Scientist: The target is a CobQ/CobB/MinD/ParA nucleotide binding domain-containing protein from Campylobacterota: MQIIIYNQKGGVGKSMLATQLALYFDTTIIELDPYGMLNDTLGDDIVYKVELNEKVPEIKEGDVIYDFGGFDDLRLDEISKSADLIIIPFNPTINSLGTTLKSYNRVKTQNVPVLFVVNAVLNDKDVEESISFIKENTQDEIDFFVIPHTRALQTVENEGVSIIEFANSSGLRKHTYRKISGIMKDFVKKIEEYLE

The starting design is a 90-residue minibinder: PSAREEYRQQFKDLEEFFEEIDEEDIAAWSDENPESFKKFLREFMAVAERLVAEGSEQAREMYELVRDAERDPRGMFREAKRRFLEIKGR

A model of the two together, with the target as the first chain:
Amino acid sequence: MQIIIYNQKGGVGKSMLATQLALYFDTTIIELDPYGMLNDTLGDDIVYKVELNEKVPEIKEGDVIYDFGGFDDLRLDEISKSADLIIIPFNPTINSLGTTLKSYNRVKTQNVPVLFVVNAVLNDKDVEESISFIKENTQDEIDFFVIPHTRALQTVENEGVSIIEFANSSGLRKHTYRKISGIMKDFVKKIEEYLE
Amino acid sequence: PSAREEYRQQFKDLEEFFEEIDEEDIAAWSDENPESFKKFLREFMAVAERLVAEGSEQAREMYELVRDAERDPRGMFREAKRRFLEIKGR
């Protein structure tokens, strides 16, 4: 399983998704953002930070998540050769949509399946408008998954476990996080379908 | 972890519960799956009783709150949240 998380826009939830997926699938993150702090949060046994002038490790077999920075990274082409899925997270805001299209146009020639993630959604109208905007400007068959805005994903960030595992750790937490845990279970199931 | 650490963690878990769950969630839960809701109320009450320092008066109030929750889940939620915030603010 090799997953790329890519958007040339920062602040769209790339590191949050990398964290949740790596903790759920028990995989390593290769951090490509020079300003990324995931190794400080998750530890060096989960996160390998690659500096800008450092050669990216070749992983021919095994599970890895590549967390790209918020810029046009030339290393995408080589990394995409072994990737099973490219995830493009974005916020349904005007500032995010233009760069998200730019990011899609960068990856669509890599011959790797693409899944858009509409992140931090506050209402259904913004979701519908942002999806319509992407579809109209790409004219491709495009797949989307929606993750609502929730404080729960921030709360669990420092717990060192996925929201799915955290929710199951007590009866009260199971009820507290029922909605977001259910959505994240659906998300990982959708990712597993791409990996088959 | 010690019993004291578990007690503090349960208090934090209740705090997160009141931040994440609203009256609409409670009403929908009570309507869609009443047996699951009753089980939750028993667990909630057990945690709340350990958080309350005082004896039989608090236990009686908690019993009445659980009983009323079956008839008025929204009212139970509002009262439970109010009591929790009073304890937290002390």
């Amino acid at each position: 399983m090799q997953i790329i998380i890519y958007n040339q826009k920062g602040g769209v939830g790339k590191s949050m998704l990398a964290t949740q997926l790596a903790l759920y699938f028990d995989t390593t993150i290769i951090e490509l953002d020079p300003y990324g702090m995931l190794n400080d949060t998750l530890g060096d046994d989960i996160v390998y930070k690659v500096e800008l002038n450092e050669k990216v490790p070749e992983i021919k077999e095994g599970d890895v998540i590549y967390d790209f920075g918020g810029f046009d990274d030339l290393r995408l082409d080589e990394i995409s050769k072994s990737a099973d899925l490219i995830i493009i997270p974005f916020n349904p805001t005007i500032n995010s949509l233009g760069t998200t299209l730019k990011s899609y146009n960068r990856v669509k020639t890599q011959n790797v399946p693409v899944l858009f993630v509409v992140n931090a959604v506050l209402n259904d109208k913004d979701v519908e408008e942002s999806i319509s905007f992407i579809k109209e400007n790409t004219q491709d068959e495009i797949d989307f998954f929606v993750i609502p805005h929730t404080r729960a994903l921030q709360t669990v960030e420092n717990e060192g476990v996925s929201i799915i595992e955290f929710a199951n750790s007590s009866g009260l937490r199971k009820h507290t996080y029922r909605k977001i845990s259910g959505i994240m279970k659906d998300f990982v199931k959708k990712i597993e379908e791409y990996l088959e | 972890p010690s019993a004291r650490e578990e007690y503090r963690q349960q208090f934090k878990d209740l705090e997160e519960f009141f931040e994440e769950i609203d009256e609409e969630d409670i009403a929908a839960w009570s309507d869609e799956n009443p047996e699951s809701f009753k089980k939750f109320l028993r667990e909630f009450m057990a945690v709340a009783e350990r958080l309350v320092a005082e004896g039989s008066e608090q236990a009686r109030e908690m019993y009445e709150l659980v009983r009323d929750a079956e008839r008025d889940p929204r009212g139970m939620f509002r009262e439970a949240k109010r009591r929790f915030l009073e304890i937290k603010g002390r």

Where do they meet?

Colleague: At a mostly helical site on the target, including Arg151, Leu172, Arg173, His175, Thr176 and Tyr177. Residues we number above 90 are the target's, and the rest are the binder's. The structures and outcomes are all computed predictions, untested by experiment. Each candidate is built on, and compared with, the best design so far, called the reference.

Scientist: Take Asn33→Arg with Phe40→Val, both in helix 3. Asn33 has no stable contact, and Phe40 rests against His175. Do these swaps enhance binding?

Colleague: Yes, predicted binding improves greatly, and this becomes the reference. Arg33 hydrogen-bonds to His175, despite the nearby positive Arg178, while Val40 sits against Gly171 and Leu172. The smaller valine may free His175 for polar partners, but neither swap can be credited alone.

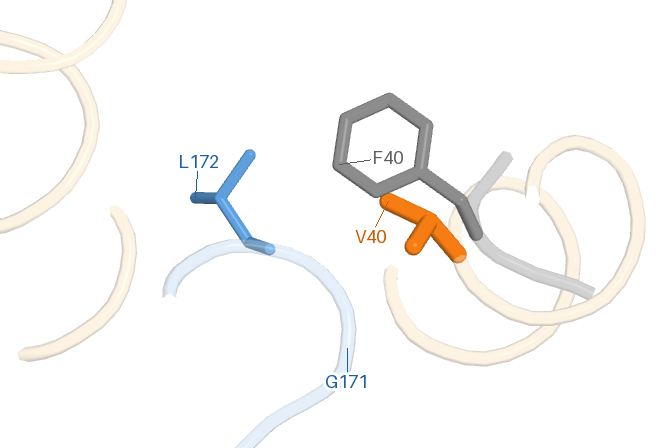
Phe40→Val near Gly171 and Leu172, with the old binder overlaid on the new pose, the old side chain gray, the new one orange and target residues blue. Each close-up shows one of several predicted models, with close polar atoms joined by dashes; the discussion ignores those that don't recur across predictions.

Scientist: Phe17 in helix 1 touches Leu172 and Thr176. Asp25 in helix 2 bonds with His175 and Arg178. How should Phe17→Asp with Asp25→Glu rank?

Colleague: Far below the reference, with no reliable binding arrangement predicted. Putting a charge against nonpolar Leu172 is a plausible cost.

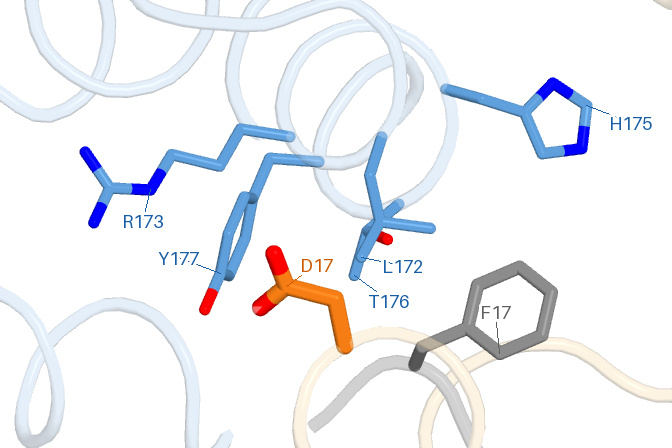
Phe17→Asp overlaid on the reference pose, near Leu172 and Thr176.

Scientist: Arg33 bonds to His175, while Arg50, further along helix 3, has no regular partner. Does Arg33→Gln with Arg50→Glu make a poorer binder?

Colleague: Yes, a much poorer one is predicted. Neither new residue holds a contact, so the lost His175 bond is the likely problem, though the binder also becomes more negative.

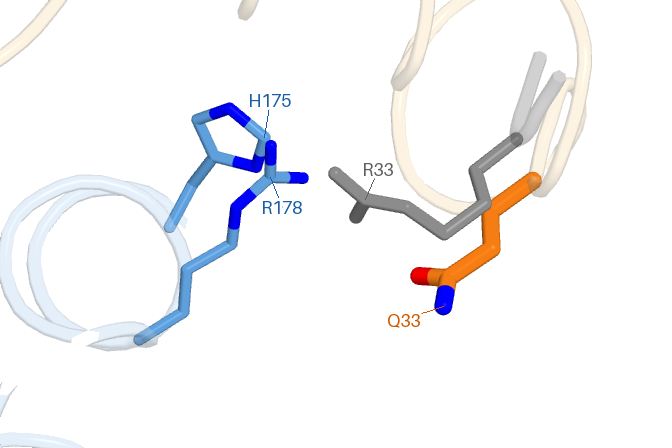
Arg33→Gln beside His175 and Arg178.

Scientist: In helix 1, Glu16 hydrogen-bonds to Thr155 and touches Tyr177, and Glu19 forms a salt bridge with Arg151. Characterise Glu16→Asp with Glu19→Tyr.

Colleague: Favourable: modelled binding improves, and both swaps enter the reference. Asp16 keeps those contacts, adding a salt bridge to Arg151 and a hydrogen bond to Tyr177. Tyr19 lies against Arg151. The shorter acid seems to take over the charge pairing that position 19 gives up.

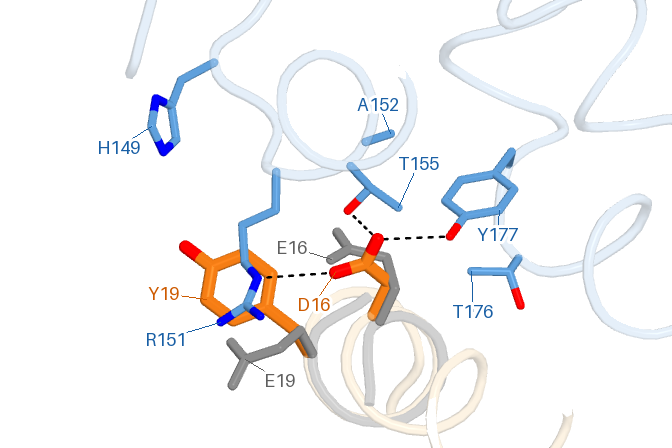
Glu16→Asp and Glu19→Tyr among Arg151, Thr155 and Tyr177.

Scientist: Besides that Asp16 network, Asp13 in helix 1 pairs with Arg173, and Ile21 in a loop touches His175. Is combining Asp13→Glu, Asp16→Val and Ile21→Tyr harmful or helpful?

Colleague: Very harmful, apparently, and the predicted placement is uncertain. Valine cannot make Asp16's polar bonds, which could explain it, although the other swaps may contribute.

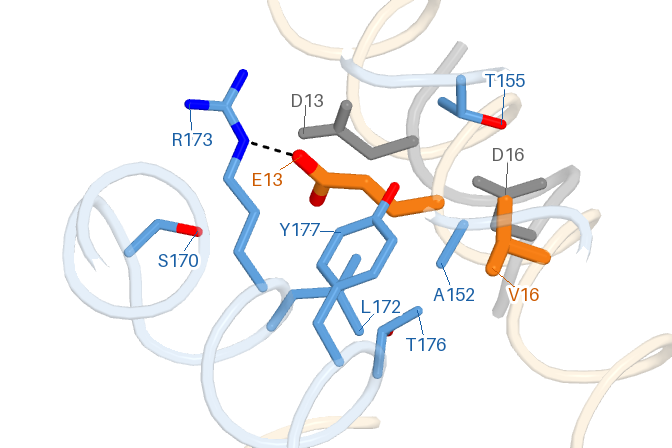
Asp16→Val and Asp13→Glu near Thr155, Arg173 and Tyr177.

Scientist: Would you keep or drop Phe17→Ile with Arg33→Gln? The ring meets Leu172 and Thr176, and the arginine bonds to His175.

Colleague: Drop it; predicted binding suffers badly, and no dependable complex emerges. Gln33 appeared in an earlier poor candidate, so isoleucine cannot take all the blame.

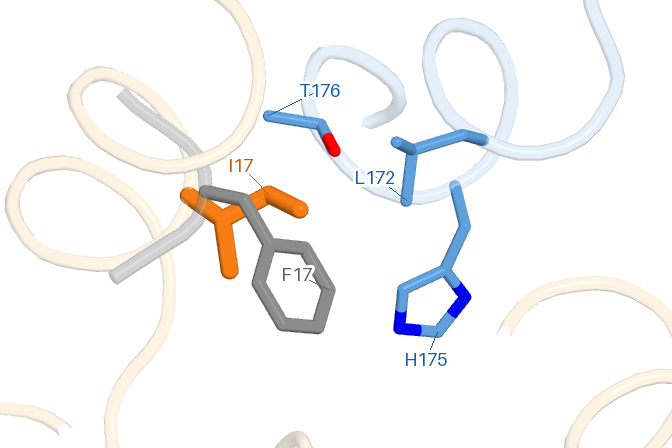
Phe17→Ile beside Leu172, His175 and Thr176.

Scientist: Along helix 1, Leu14 and Phe17 both touch Leu172, and Glu15 pairs with Arg151. Do Leu14→Lys, Glu15→Asn and Phe17→Tyr enhance binding?

Colleague: No, computed binding falls sharply, leaving the new contacts uncertain. Adding polar groups around Leu172 while removing a salt bridge probably weakens both patches.

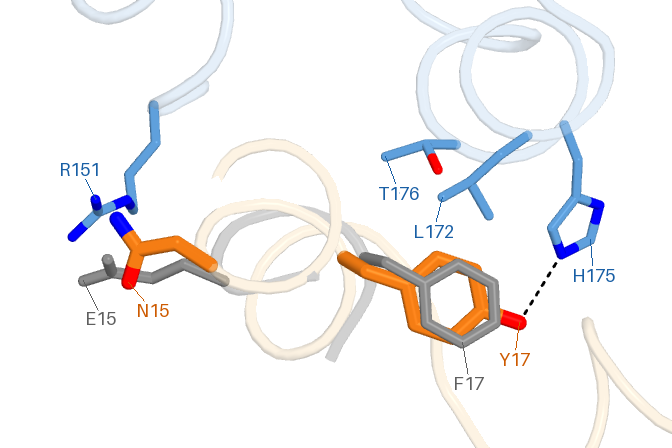
Phe17→Tyr and Glu15→Asn with Arg151, Leu172 and Thr176.

Scientist: Gln9 in helix 1 grazes Arg173, and Asp16 bonds to Arg151, Thr155 and Tyr177. Where does Gln9→His with Asp16→Asn rank?

Colleague: Far below the reference in the predictions, without a convincing fit. Asparagine has nearly aspartate's shape but no charge, suggesting that the charge matters, though His9's share is unknown.

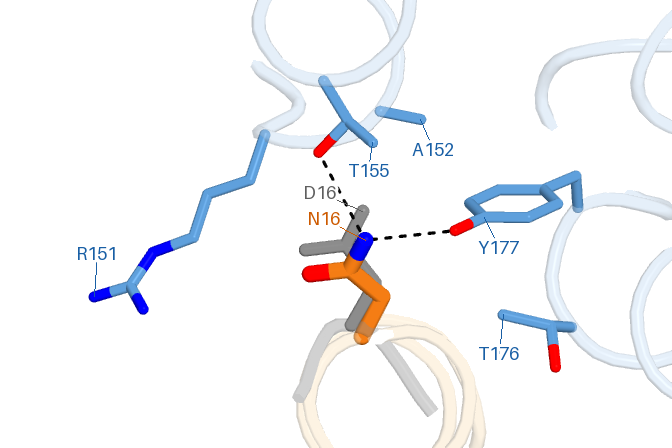
Asp16→Asn among Arg151, Thr155 and Tyr177.

Scientist: Glu20 in helix 1 brushes Thr150, Arg151 and Thr176, while Arg33 holds His175. Is the candidate with Glu20→Met and Arg33→Gln a poorer binder?

Colleague: Yes, it is expected to be far poorer. Met20 settles against Thr176, but Gln33 hardly reaches His175. Loop residue Trp29 gains contacts, while Glu15 loses its salt bridge and Asp16 its Thr155 bond. Losing Arg33 is again a suspect.

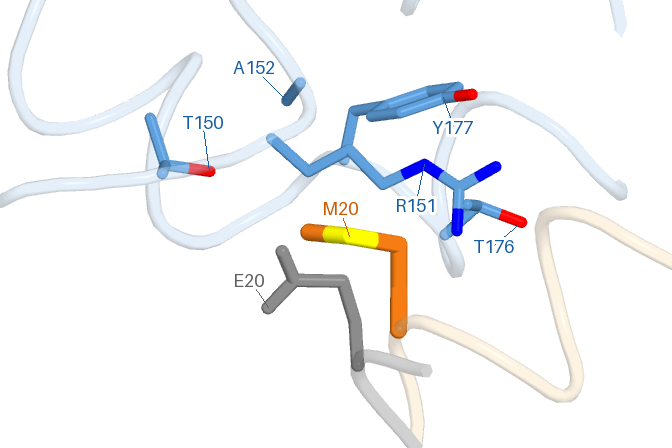
Glu20→Met near Thr150, Arg151 and Thr176.

Scientist: Characterise Asp16→Glu, Tyr19→Asp and Pro34→Ile together. Asp16 has its polar network, Tyr19 leans on Arg151, and Pro34 in helix 3 has no lasting contact.

Colleague: Favourable: predicted binding improves, making this the reference. The binder shifts. Glu16 now pairs with Arg173, lies against Phe166 and Tyr177, and hydrogen-bonds to Tyr177. Asp19 has a backbone hydrogen bond with Arg151, while Ile34 has no steady partner. Asp13 gains contacts with Ser170 and Leu172, though Glu15 and Asp25 lose salt bridges. The longer acid may suit the shifted position, so the best length at 16 seems to depend on context.

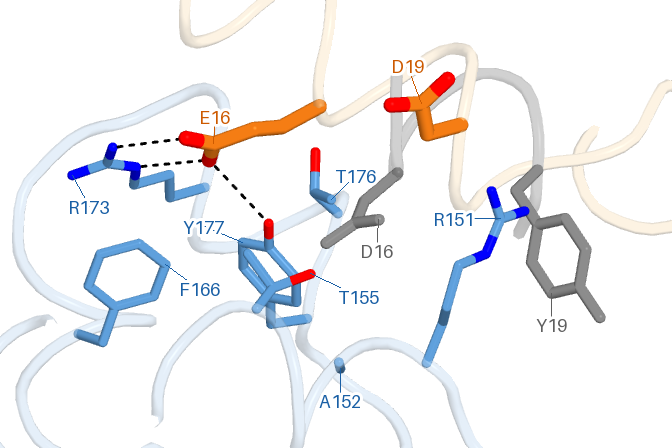
Asp16→Glu and Tyr19→Asp with Arg151, Phe166, Arg173 and Tyr177.

Scientist: Glu20 now rests on Ala152, Thr176 and Tyr177, and Phe17 still meets Leu172 and Thr176. Is Phe17→Val with Glu20→Asp harmful or helpful?

Colleague: Strongly harmful, by prediction, with no trustworthy arrangement. Both side chains get shorter and may no longer cover the surface around Thr176.

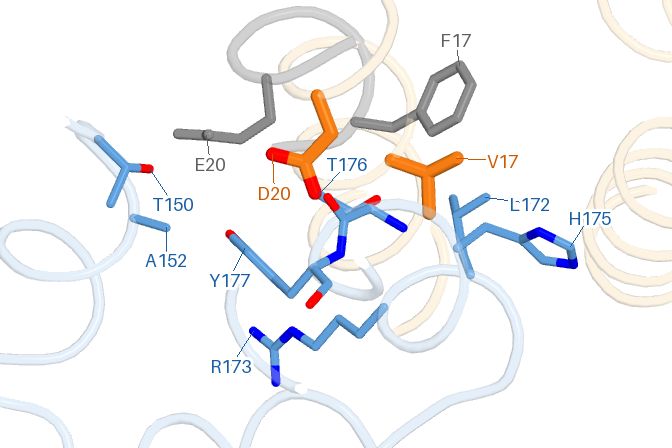
Glu20→Asp and Phe17→Val overlaid on the reference pose, near Ala152, Leu172, Thr176 and Tyr177.

Scientist: Arg33 now bonds to both backbone and side chain of His175 and lies against Arg178. Phe37, also in helix 3, touches Leu172 and His175. Keep or drop Arg33→Asp with Phe37→Tyr?

Colleague: Drop it; modelled binding suffers. Asp33 forms a salt bridge with Arg178, and Tyr37 keeps the ring's contacts while adding a backbone hydrogen bond with His175. Arginine's hold on His175 may be worth more than matching the neighbouring charge.

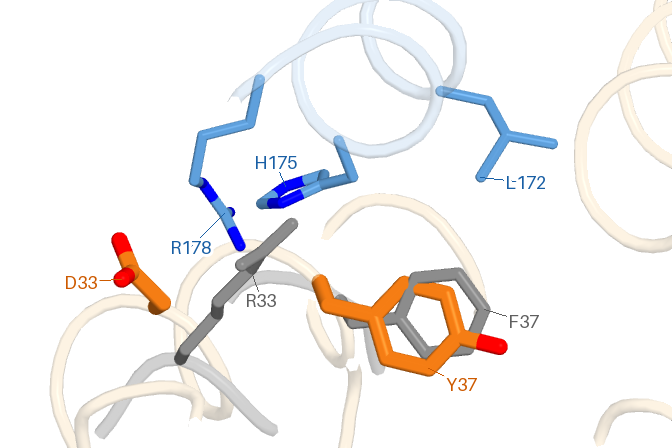
Arg33→Asp and Phe37→Tyr beside Leu172, His175 and Arg178.

Scientist: Glu16 bonds to Arg173 and Tyr177, and Phe17 covers Leu172 and Thr176. Does Glu16→Tyr with Phe17→Asn enhance binding?

Colleague: No, expected binding drops steeply, and the binder cannot be placed with confidence. Removing a salt bridge and a hydrophobic contact together is the probable cause.

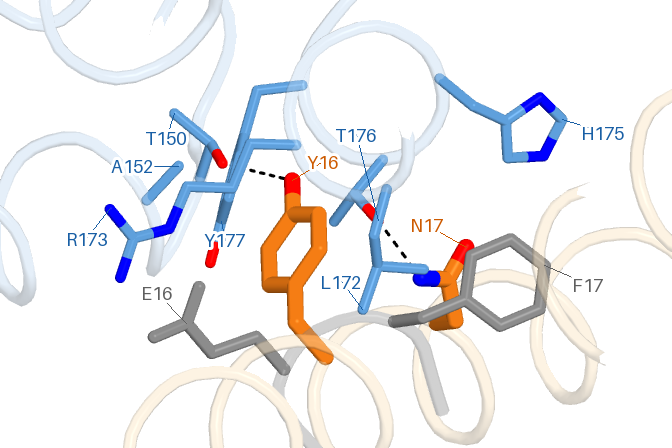
Glu16→Tyr and Phe17→Asn near Leu172, Arg173, Thr176 and Tyr177.

Scientist: How does Leu14→Ser with Phe17→Leu rank? Both old residues touch Leu172, and Phe17 also reaches Thr176.

Colleague: About level in predicted binding, so the reference stays. Leu17 retains Thr176, Ser14 only skims Leu172, and Phe37 loses Leu172. The thinner contacts don't explain why it holds up.

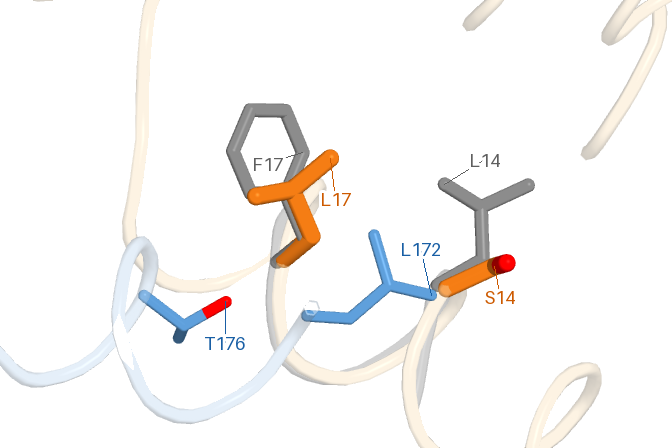
Phe17→Leu and Leu14→Ser with Leu172 and Thr176.

Scientist: Trp29 touches His175, Val40 sits against Gly171 and Leu172, and Glu49 in helix 3 has no stable partner. Do Trp29→Phe, Val40→Phe and Glu49→Arg make a poorer binder?

Colleague: Yes, far poorer, as computed. Phe29 keeps His175, but Phe40 meets only Leu172, and Asp13, Leu14 and Phe37 each lose packing. A bulky ring may not fit as closely by Gly171 as valine does.

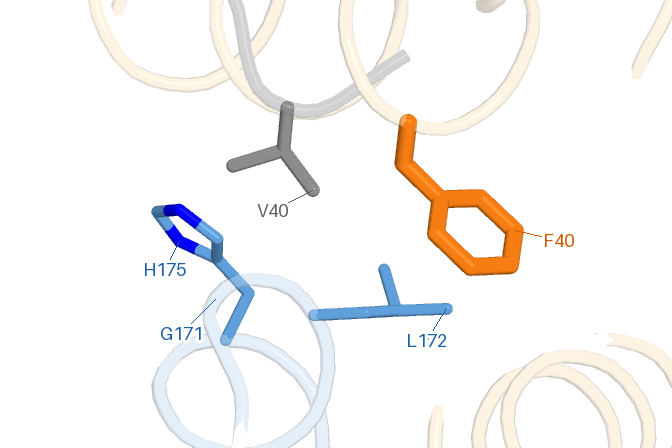
Val40→Phe near Gly171, Leu172 and His175.

Scientist: Lys12 in helix 1 sits near the like-charged Arg173, Ile21 touches Thr176, and Ser36 in helix 3 grazes His175. Characterise Lys12→Asp, Ile21→Met and Ser36→Thr.

Colleague: Unfavourable: predicted binding suffers. Asp12 finds no partner, Met21 keeps Thr176, and Thr36 hydrogen-bonds to His175. Phe17 and Phe37 lose Leu172, but so did those positions in the level candidate, so the cause is unclear.

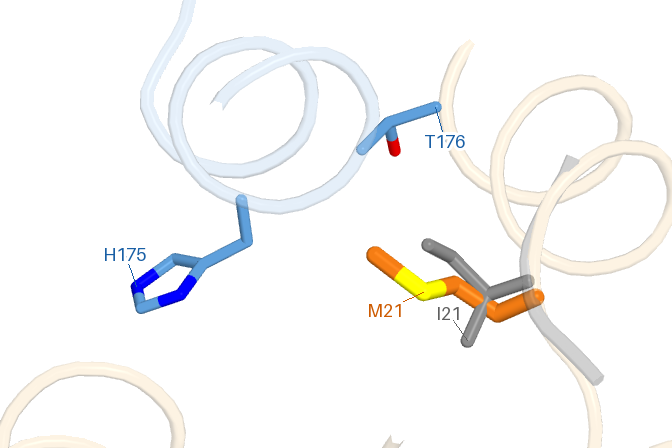
Ile21→Met beside His175 and Thr176.

Scientist: Is Glu16→Phe with Trp29→Tyr harmful or helpful? Glu16 engages Phe166, Arg173 and Tyr177, and Trp29 rests on His175.

Colleague: Harmful, the predictions suggest. Phe16 lies against Thr155, Phe166 and Tyr177 without the acid's bonds. Tyr29 gains a hydrogen bond to His175 while Arg33 loses one. The added packing apparently fails to repay the polar losses.

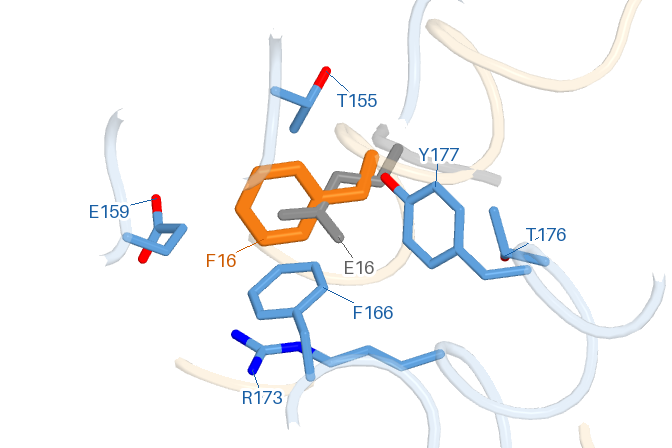
Glu16→Phe among Thr155, Phe166, Arg173 and Tyr177.

Scientist: Would you keep Lys12→Leu with Phe17→Leu? Lys12 neighbours Arg173, and Phe17 contacts Leu172 and Thr176.

Colleague: Drop it; computed binding is far weaker, with no credible pose. Leu17 was tolerated alongside Ser14, which points to Leu12 or the combination. Lys12's contacts don't explain the loss.

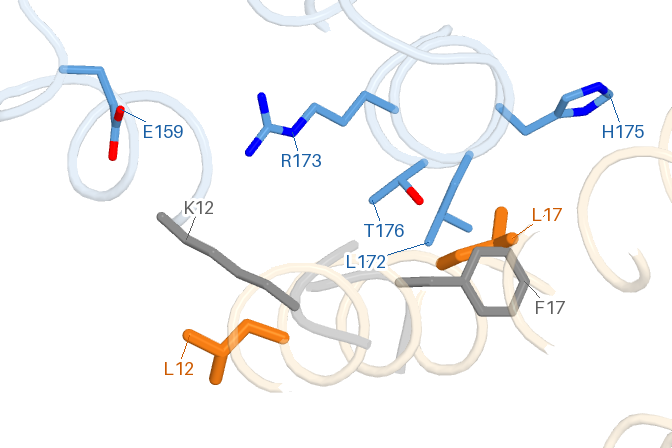
Phe17→Leu and Lys12→Leu near Leu172, Arg173 and Thr176.

Scientist: Which design ranks best overall?

Colleague: The reference formed by Asp16→Glu, Tyr19→Asp and Pro34→Ile: PSAREEYRQQFKDLEEFFDEIDEEDIAAWSDERIESFKKVLREFMAVAERLVAEGSEQAREMYELVRDAERDPRGMFREAKRRFLEIKGR

Its net changes from the start are Glu19→Asp, Asn33→Arg, Pro34→Ile and Phe40→Val, with position 16 back at glutamate. It is predicted to bind far better than the start, with a confidently modelled interface.

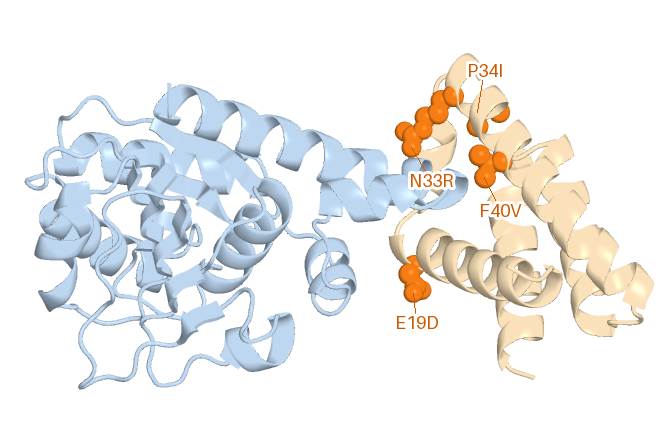
The whole final complex, with the target pale blue, the binder pale orange and side chains that differ from the start as orange spheres.

Scientist: What does this target want from a binder?

Colleague: The predictions favour acids along helix 1: Asp13 facing Arg173, an acid at 16 that reaches Tyr177 and a target arginine, and Glu20 lying across Ala152, Thr176 and Tyr177. Position 19 seems more permissive. Around Gly171, Leu172 and Thr176 they favour hydrophobic side chains: Phe17, Ile21, Phe37 and a compact Val40. At His175 they favour Arg33's hydrogen bonds, with Trp29 alongside.

Because the swaps came in groups, each preference is an inference. The predictions argue against an uncharged residue at 16, a polar or small one at 17, bulk at 40, and replacing Arg33. Leucine at 17 is tolerated in only one combination. Nor do they support removing a positive residue merely because a target arginine is close: every candidate that replaces Lys12 or Arg33 ranks lower.